# A helical minibinder against a bacterial Smg homolog

The starting design is a 91-residue minibinder whose three helices all meet the target, a bacterial Protein Smg homolog. Helix 3 lies along a largely hydrophobic surface, while helices 1 and 2 reach the residues flanking it.

Target sequence: MFENMVDVLIYLYENYMDGGERAPIDPHVLEDELSEAGFNSDEIEQALRWLDELADEVEAPQYVPQDLGYAADSLRVYAERECAKLSAEARGFLLALEQNGILDPLGRELVIDRLLATHLSQVTADEVKWVVLLVLLNRPGQEDAFSQMEEMVYDGGQAYLH

Starting binder sequence: SRIVARLENVVEDVRRFIEFVRRRYGNRFDDILEDFEDVEEDVIEQVEEILEEPMNEETEARIAALIKWYQQAFLAASIMILRRLEEAEKQ

In silico complex, binder last:
Amino acid sequence: MFENMVDVLIYLYENYMDGGERAPIDPHVLEDELSEAGFNSDEIEQALRWLDELADEVEAPQYVPQDLGYAADSLRVYAERECAKLSAEARGFLLALEQNGILDPLGRELVIDRLLATHLSQVTADEVKWVVLLVLLNRPGQEDAFSQMEEMVYDGGQAYLH
Amino acid sequence: SRIVARLENVVEDVRRFIEFVRRRYGNRFDDILEDFEDVEEDVIEQVEEILEEPMNEETEARIAALIKWYQQAFLAASIMILRRLEEAEKQ
């Protein structure tokens, strides 16, 4: 499901940076090496774009319209296009994370944006879990939320992953 | 300069998360983190080399590209850590 993108990113790190090479300024060098490893050009482009967009989103000062004018426990309304890709299970899991205080409105929107940017035709709770952990690990000040999410996900019960 | 301040902020944030990972998991991911710290050293060194040149649109774009590479490398390291956590859960 998500595996080709993850495999591209792992290969990039393990094979390019371990070799002691200087950080590349030219992205075509990276594409050539990934192509030699057996990834096609669509997989490479999707993985690098997804990662680049995530890096931009976690770095920039994040903006959440305060004119939403309601409590943090208000339900998010999903557009028809979003419902087509995010299963009812995935949307319910996101709601649970927000109700437990693991996701704030900005974190929720980052996660939704990254899930919609995958090539998946439909997103399940497993993909949601993984993207939430990645977003929380890379957002400053979200260390407690990451710990809570990890404990909930890996603490034996796993009620939200099934 | 402004672009250097951007790099400094990104590096500070990343180093704080590395400290969190080491505090929570001990030395479990040190192979990943040490490889990433080599990336950080290389990026900083290349930025310092560029700063010896006149600062203009071209040199700032090169520094911005290095900051992007640095962020991508840290995201890749994060993915590797999460992959290991997931694999330990699945057996």

All structures and binding effects here are computed predictions, not experimental measurements.

## Helix 3 and the target's hydrophobic surface

The binder's A76 rests against target Y13. True or false: A76->G would boost affinity?

False; predicted affinity falls sharply, and the mutation is dropped. The variant cannot be placed reliably on the target. Glycine probably removes useful packing and makes the helix more flexible.

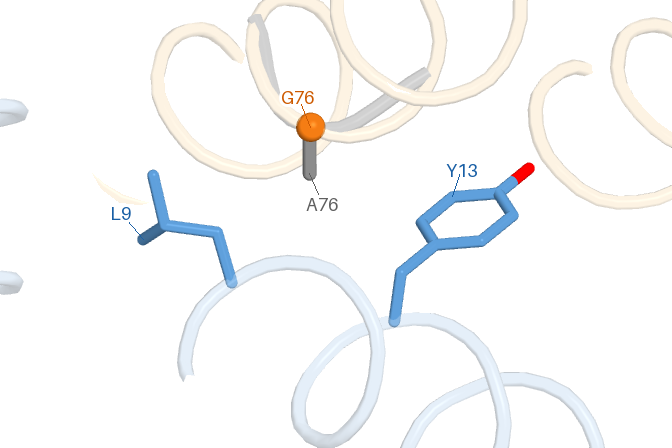
A76->G overlaid on the earlier pose near target L9 and Y13, with the old side chain gray, the new residue orange and target residues blue. Throughout, dashed lines are the polar contacts of just the one model drawn; the text counts only contacts that most of the models share.

The binder's W69 spreads across target L12, Y16, M17, A23, P24 and L30. Does W69->E favour binding or disfavour it?

It strongly disfavours predicted binding, so W69 stays. No trustworthy bound arrangement emerges, likely because a charged carboxylate is a poor substitute for a broad ring on this mostly nonpolar patch.

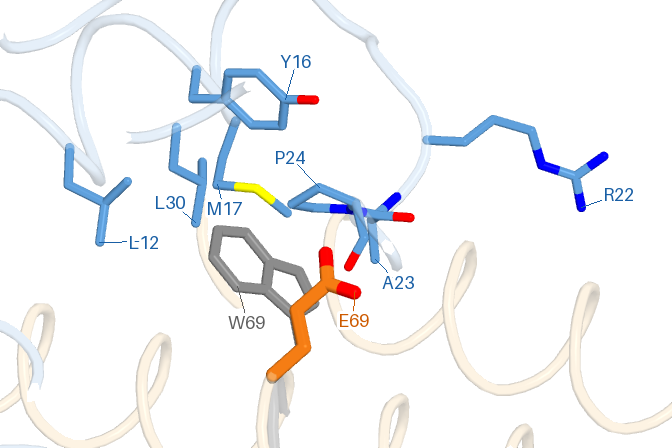
W69->E overlaid on the earlier pose near target L12, Y16, M17, A23, P24 and L30.

## The target's acidic patches

On binder helix 1, R24 forms salt bridges with target E150 and E151, and leans on and hydrogen-bonds to target S147. Does R24->S weaken or strengthen the binder's grip?

It greatly weakens the modelled grip and is set aside. The binder's placement becomes uncertain. Serine presumably lacks the reach and charge to engage the glutamates.

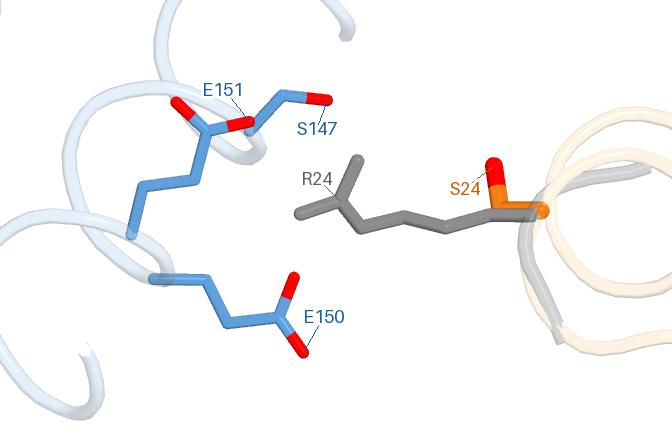
R24->S overlaid on the earlier pose near target S147, E150 and E151.

On binder helix 3, K68 pairs with target D52 and D56. What is the verdict on K68->Q: tighter, looser or the same?

Looser, by prediction, so the starting design remains the best design so far. The new contacts cannot be read with confidence, but neutral glutamine cannot form salt bridges, which may account for the loss.

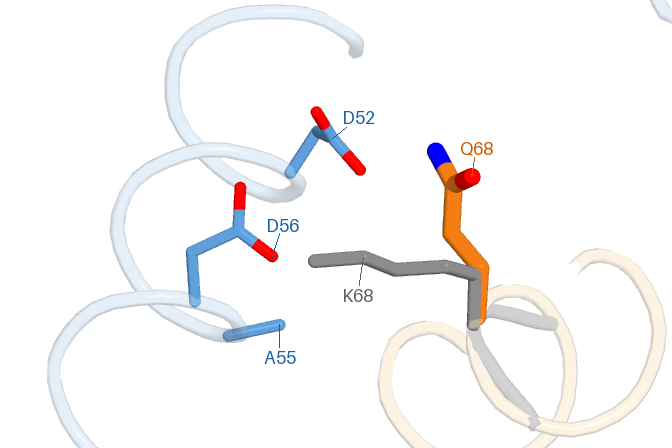
K68->Q overlaid on the earlier pose near target D52, A55 and D56.

## Around target Y13 and W130

On binder helix 2, I32 makes a backbone hydrogen bond to target Y13. Does I32->L make this a weaker binder?

No, it is predicted to be stronger, and I32->L is carried forward. L32 lies against target Y13. Binder F36 trades its backbone hydrogen bond to that tyrosine for contact with target M17, and binder E86 gains packing against target W130. Leucine's shape may fit the tyrosine better, and it generally suits helices well.

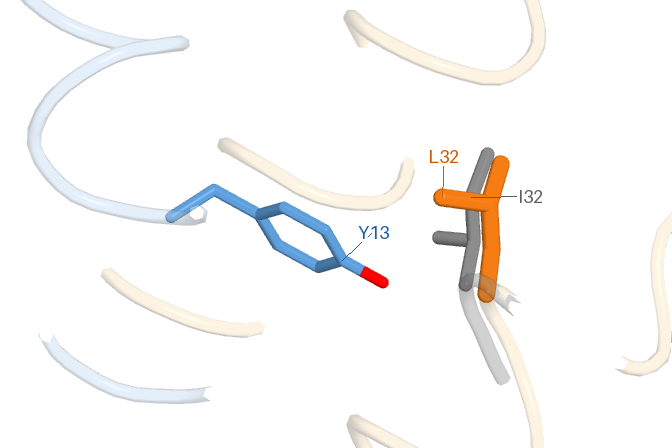
I32->L beside target Y13.

Near the end of binder helix 3, E86 forms a salt bridge with target K129 and both touches and hydrogen-bonds to target W130. True or false: E86->F would raise affinity?

False; computed affinity stays about level, and E86 is kept. The ring meets target W130, L133 and Y154, while binder Q71 loses contact with target A55. New nonpolar packing may roughly repay the lost polar interactions.

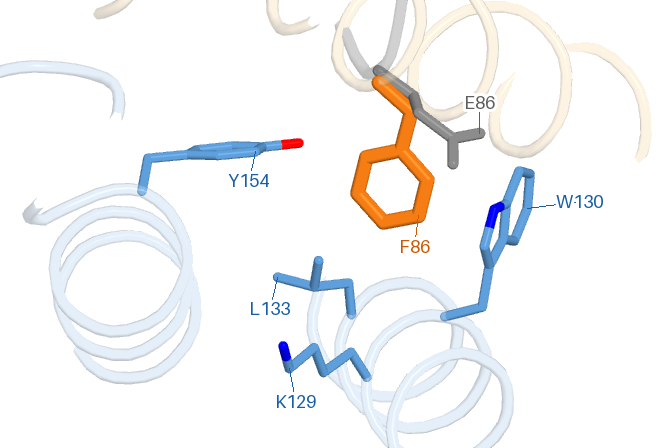
E86->F among target K129, W130, L133 and Y154.

Back on helix 2, the binder's L32 sits against target Y13. Does L32->R favour binding or disfavour it?

It disfavours modelled binding, so L32 remains. Arginine only grazes target Y13 and E14, suggesting that a long, charged side chain covers the tyrosine less well than leucine.

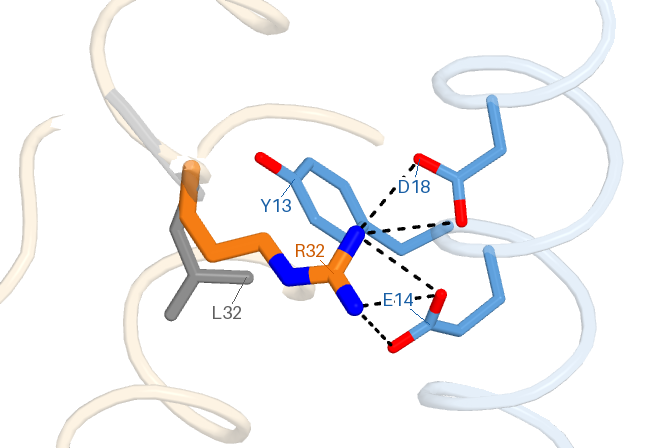
L32->R near target Y13, E14 and D18.

## The target helix from D52 to E59

In the best design so far, K68 lies against target D52 and forms salt bridges with D52 and D56. Would K68->F strengthen or weaken the grip?

It weakens the predicted grip considerably and is discarded. Phenylalanine still touches target D52, but the salt bridges disappear. Together with the glutamine round, this points to a need for positive charge here.

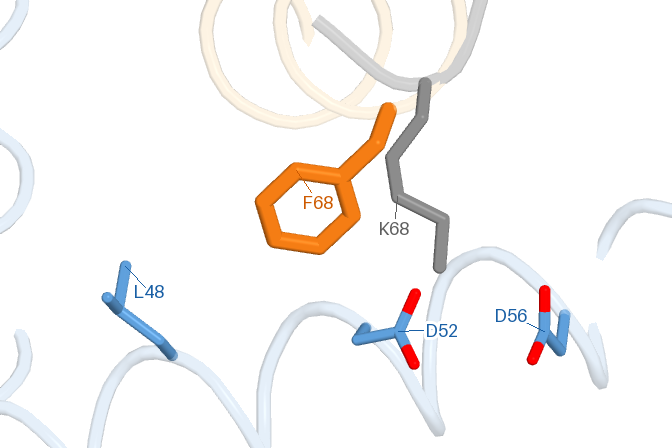
K68->F near target L48, D52 and D56.

On binder helix 1, R6 rests on target E59 and pairs with its charge. Is binding tighter, looser or the same with R6->Y?

Looser, as computed, so R6 stays. Tyrosine keeps contact with target E59 without the salt bridge. Binder Q71 also loses its hydrogen bond to that glutamate, and binder D13 now sits close to it. Attraction probably gives way to some repulsion.

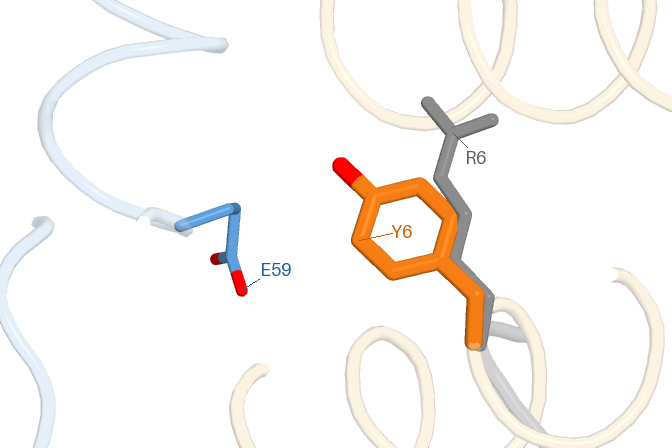
R6->Y beside target E59.

## The target surface from K129 to Y154

The binder's E86 still engages target K129 and W130. Does E86->M make the binder weaker?

Yes, far weaker in the prediction, and it is not kept. Methionine touches target W130 without the polar bonds, while target M17 gains contact with binder W69 and A73 and loses binder F36. Phenylalanine gives up the same polar bonds at no clear cost, so the contacts do not explain this drop.

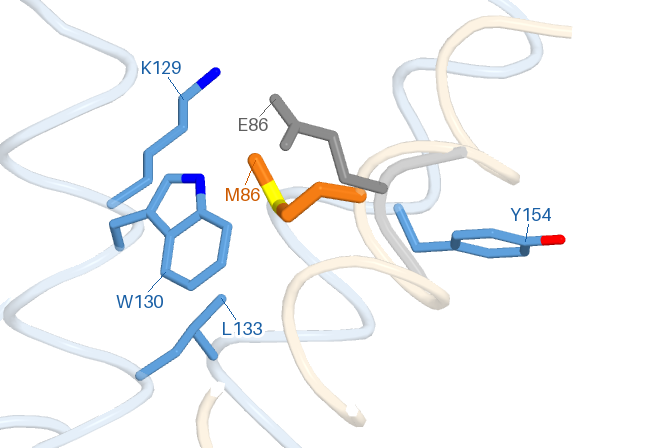
E86->M among target K129, W130, L133 and Y154.

On binder helix 1, F20 presses against target E143 and F146. True or false: F20->S would improve affinity?

False; expected affinity drops steeply, and F20 is retained. No dependable model of the complex results. Small, polar serine probably leaves target F146 without its packing partner.

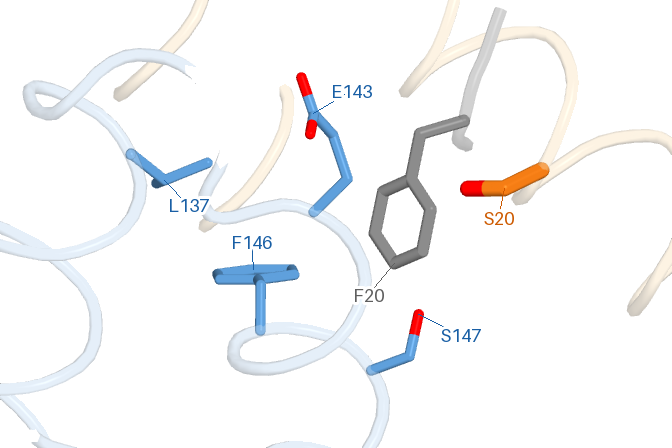
F20->S near target L137, E143, F146 and S147.

On binder helix 3, R83 forms a salt bridge with target D7 and lies along target I10 and W130. Does R83->V help binding or hinder it?

Neither, it seems: predicted binding is about the same, and R83 stays. Valine keeps the packing but loses the salt bridge. Binder A73 gains contact with target M17, and binder E86 comes near the like charge of target D126. Packing may matter more than charge at this position.

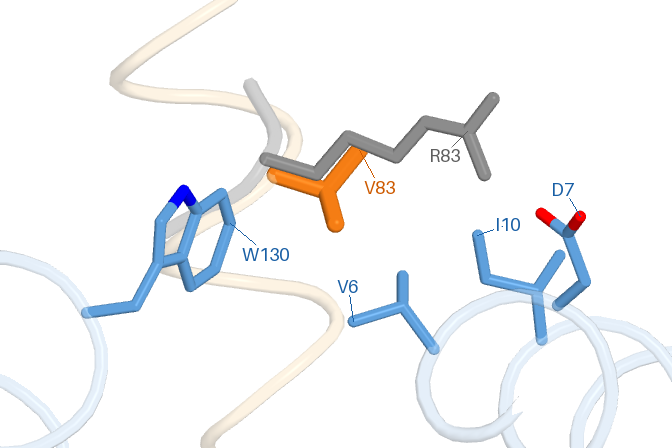
R83->V near target V6, D7, I10 and W130.

The binder's F20 still rests on target E143 and F146. Does F20->K weaken or strengthen the grip?

It weakens the modelled grip greatly and is dropped. The bound position is again uncertain. Although lysine could in principle pair with target E143, both replacements suggest that this site prefers a large hydrophobic side chain.

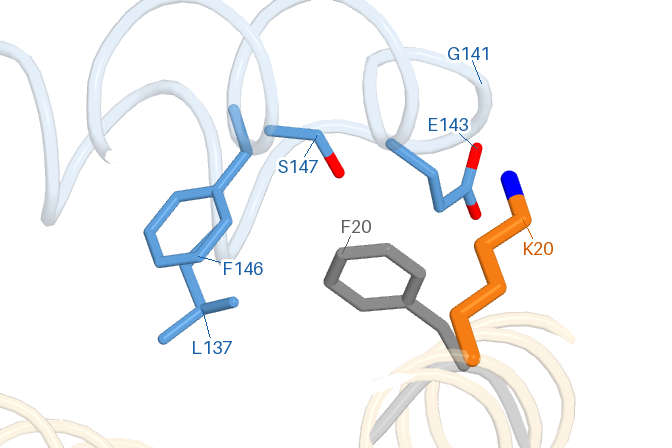
F20->K overlaid on the earlier pose near target L137, E143, F146 and S147.

## The middle of binder helix 3

The binder's L75 contacts target L51, L54, A55 and N138. What is the verdict on L75->I: tighter, looser or the same?

Tighter, by prediction, so L75->I joins I32->L in the best design so far. Isoleucine keeps target L51, L54 and A55 but leaves N138. Binder A73 gains contact with target M17, while binder E86 loses its interactions with target K129 and W130. These contacts do not clearly explain the gain.

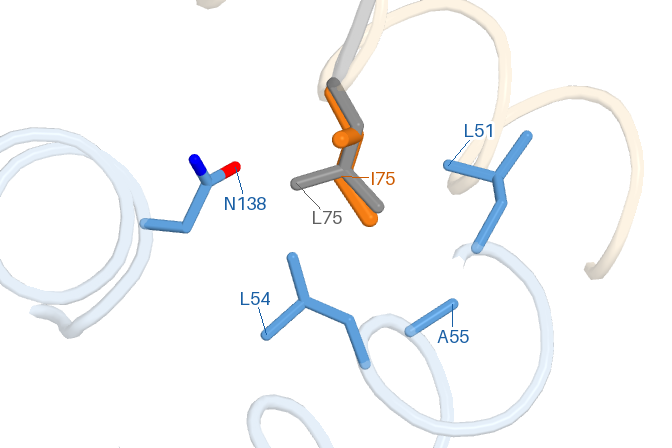
L75->I among target L51, L54, A55 and N138.

Next door, the binder's A76 touches target Y13. Does A76->L make this a weaker binder?

No, it is computed to be stronger, and A76->L is carried forward too. Leucine reaches target L9, L12, Y13, M17 and L51, and binder F17 gains contact with target N138, R139 and P140. Binder D42 and Q71 lose hydrogen bonds to target A23 and E59 respectively, and binder L82 leaves target L137. With glycine worse than alanine and leucine better, filling a hydrophobic pocket is the likely benefit.

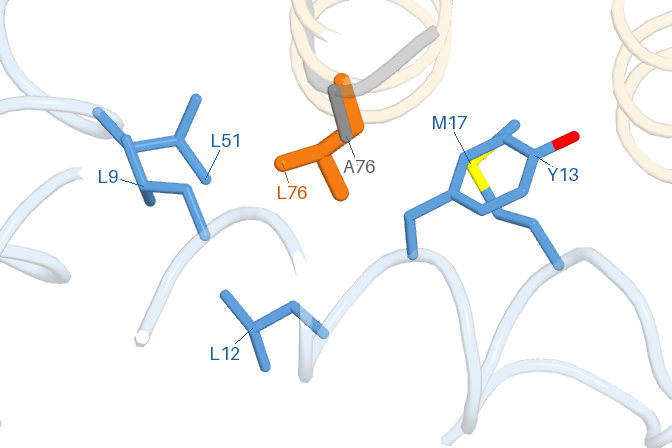
A76->L among target L9, L12, Y13, M17 and L51.

A turn further along, the binder's I79 nestles against target L9, W130 and L134. True or false: I79->V would boost affinity?

False; predicted affinity stays roughly level, and I79 is kept. Valine meets the same residues, so the smaller side chain appears sufficient. Elsewhere, binder K68 and I75 gain packing against target D52 and L134 respectively, while binder D42 and Q46 lose theirs against target R22.

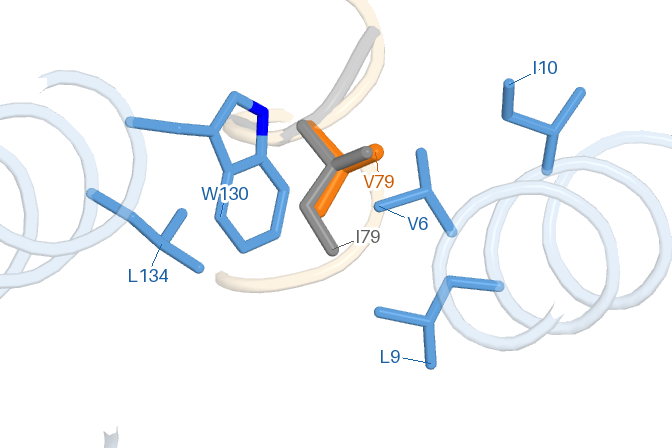
I79->V near target V6, L9, I10, W130 and L134.

## The whole interface

The best design overall carries I32->L + L75->I + A76->L. Its predicted binding ranks far above that of the start, and its interface is modelled with confidence.

Final binder sequence: SRIVARLENVVEDVRRFIEFVRRRYGNRFDDLLEDFEDVEEDVIEQVEEILEEPMNEETEARIAALIKWYQQAFILASIMILRRLEEAEKQ

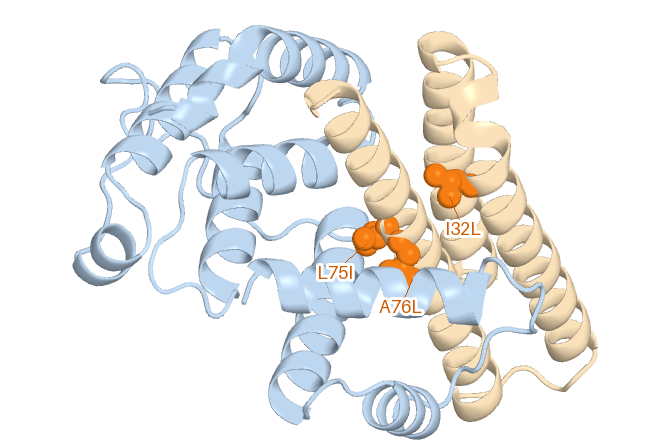
The final complex, with the target pale blue, the binder pale orange and side chains that differ from the start as orange spheres.

What does this target want from a binder? The predictions favour a well-filled hydrophobic centre on helix 3: leucine at binder position 76, isoleucine at 75, tryptophan at 69, and isoleucine or valine at 79. On the flanking helices, they favour leucine at 32 against target Y13 and phenylalanine at 20 against target F146.

Around that centre, they favour positive side chains facing the target's acids: binder R6 for target E59, binder R24 for target E150 and E151, and binder K68 for target D52 and D56. Binder position 83 tolerates valine, and 86 tolerates phenylalanine but not methionine. The changes predicted to be worth avoiding are glycine at 76, charged or small polar replacements at the hydrophobic contacts, and loss of positive charge at 6, 24 or 68.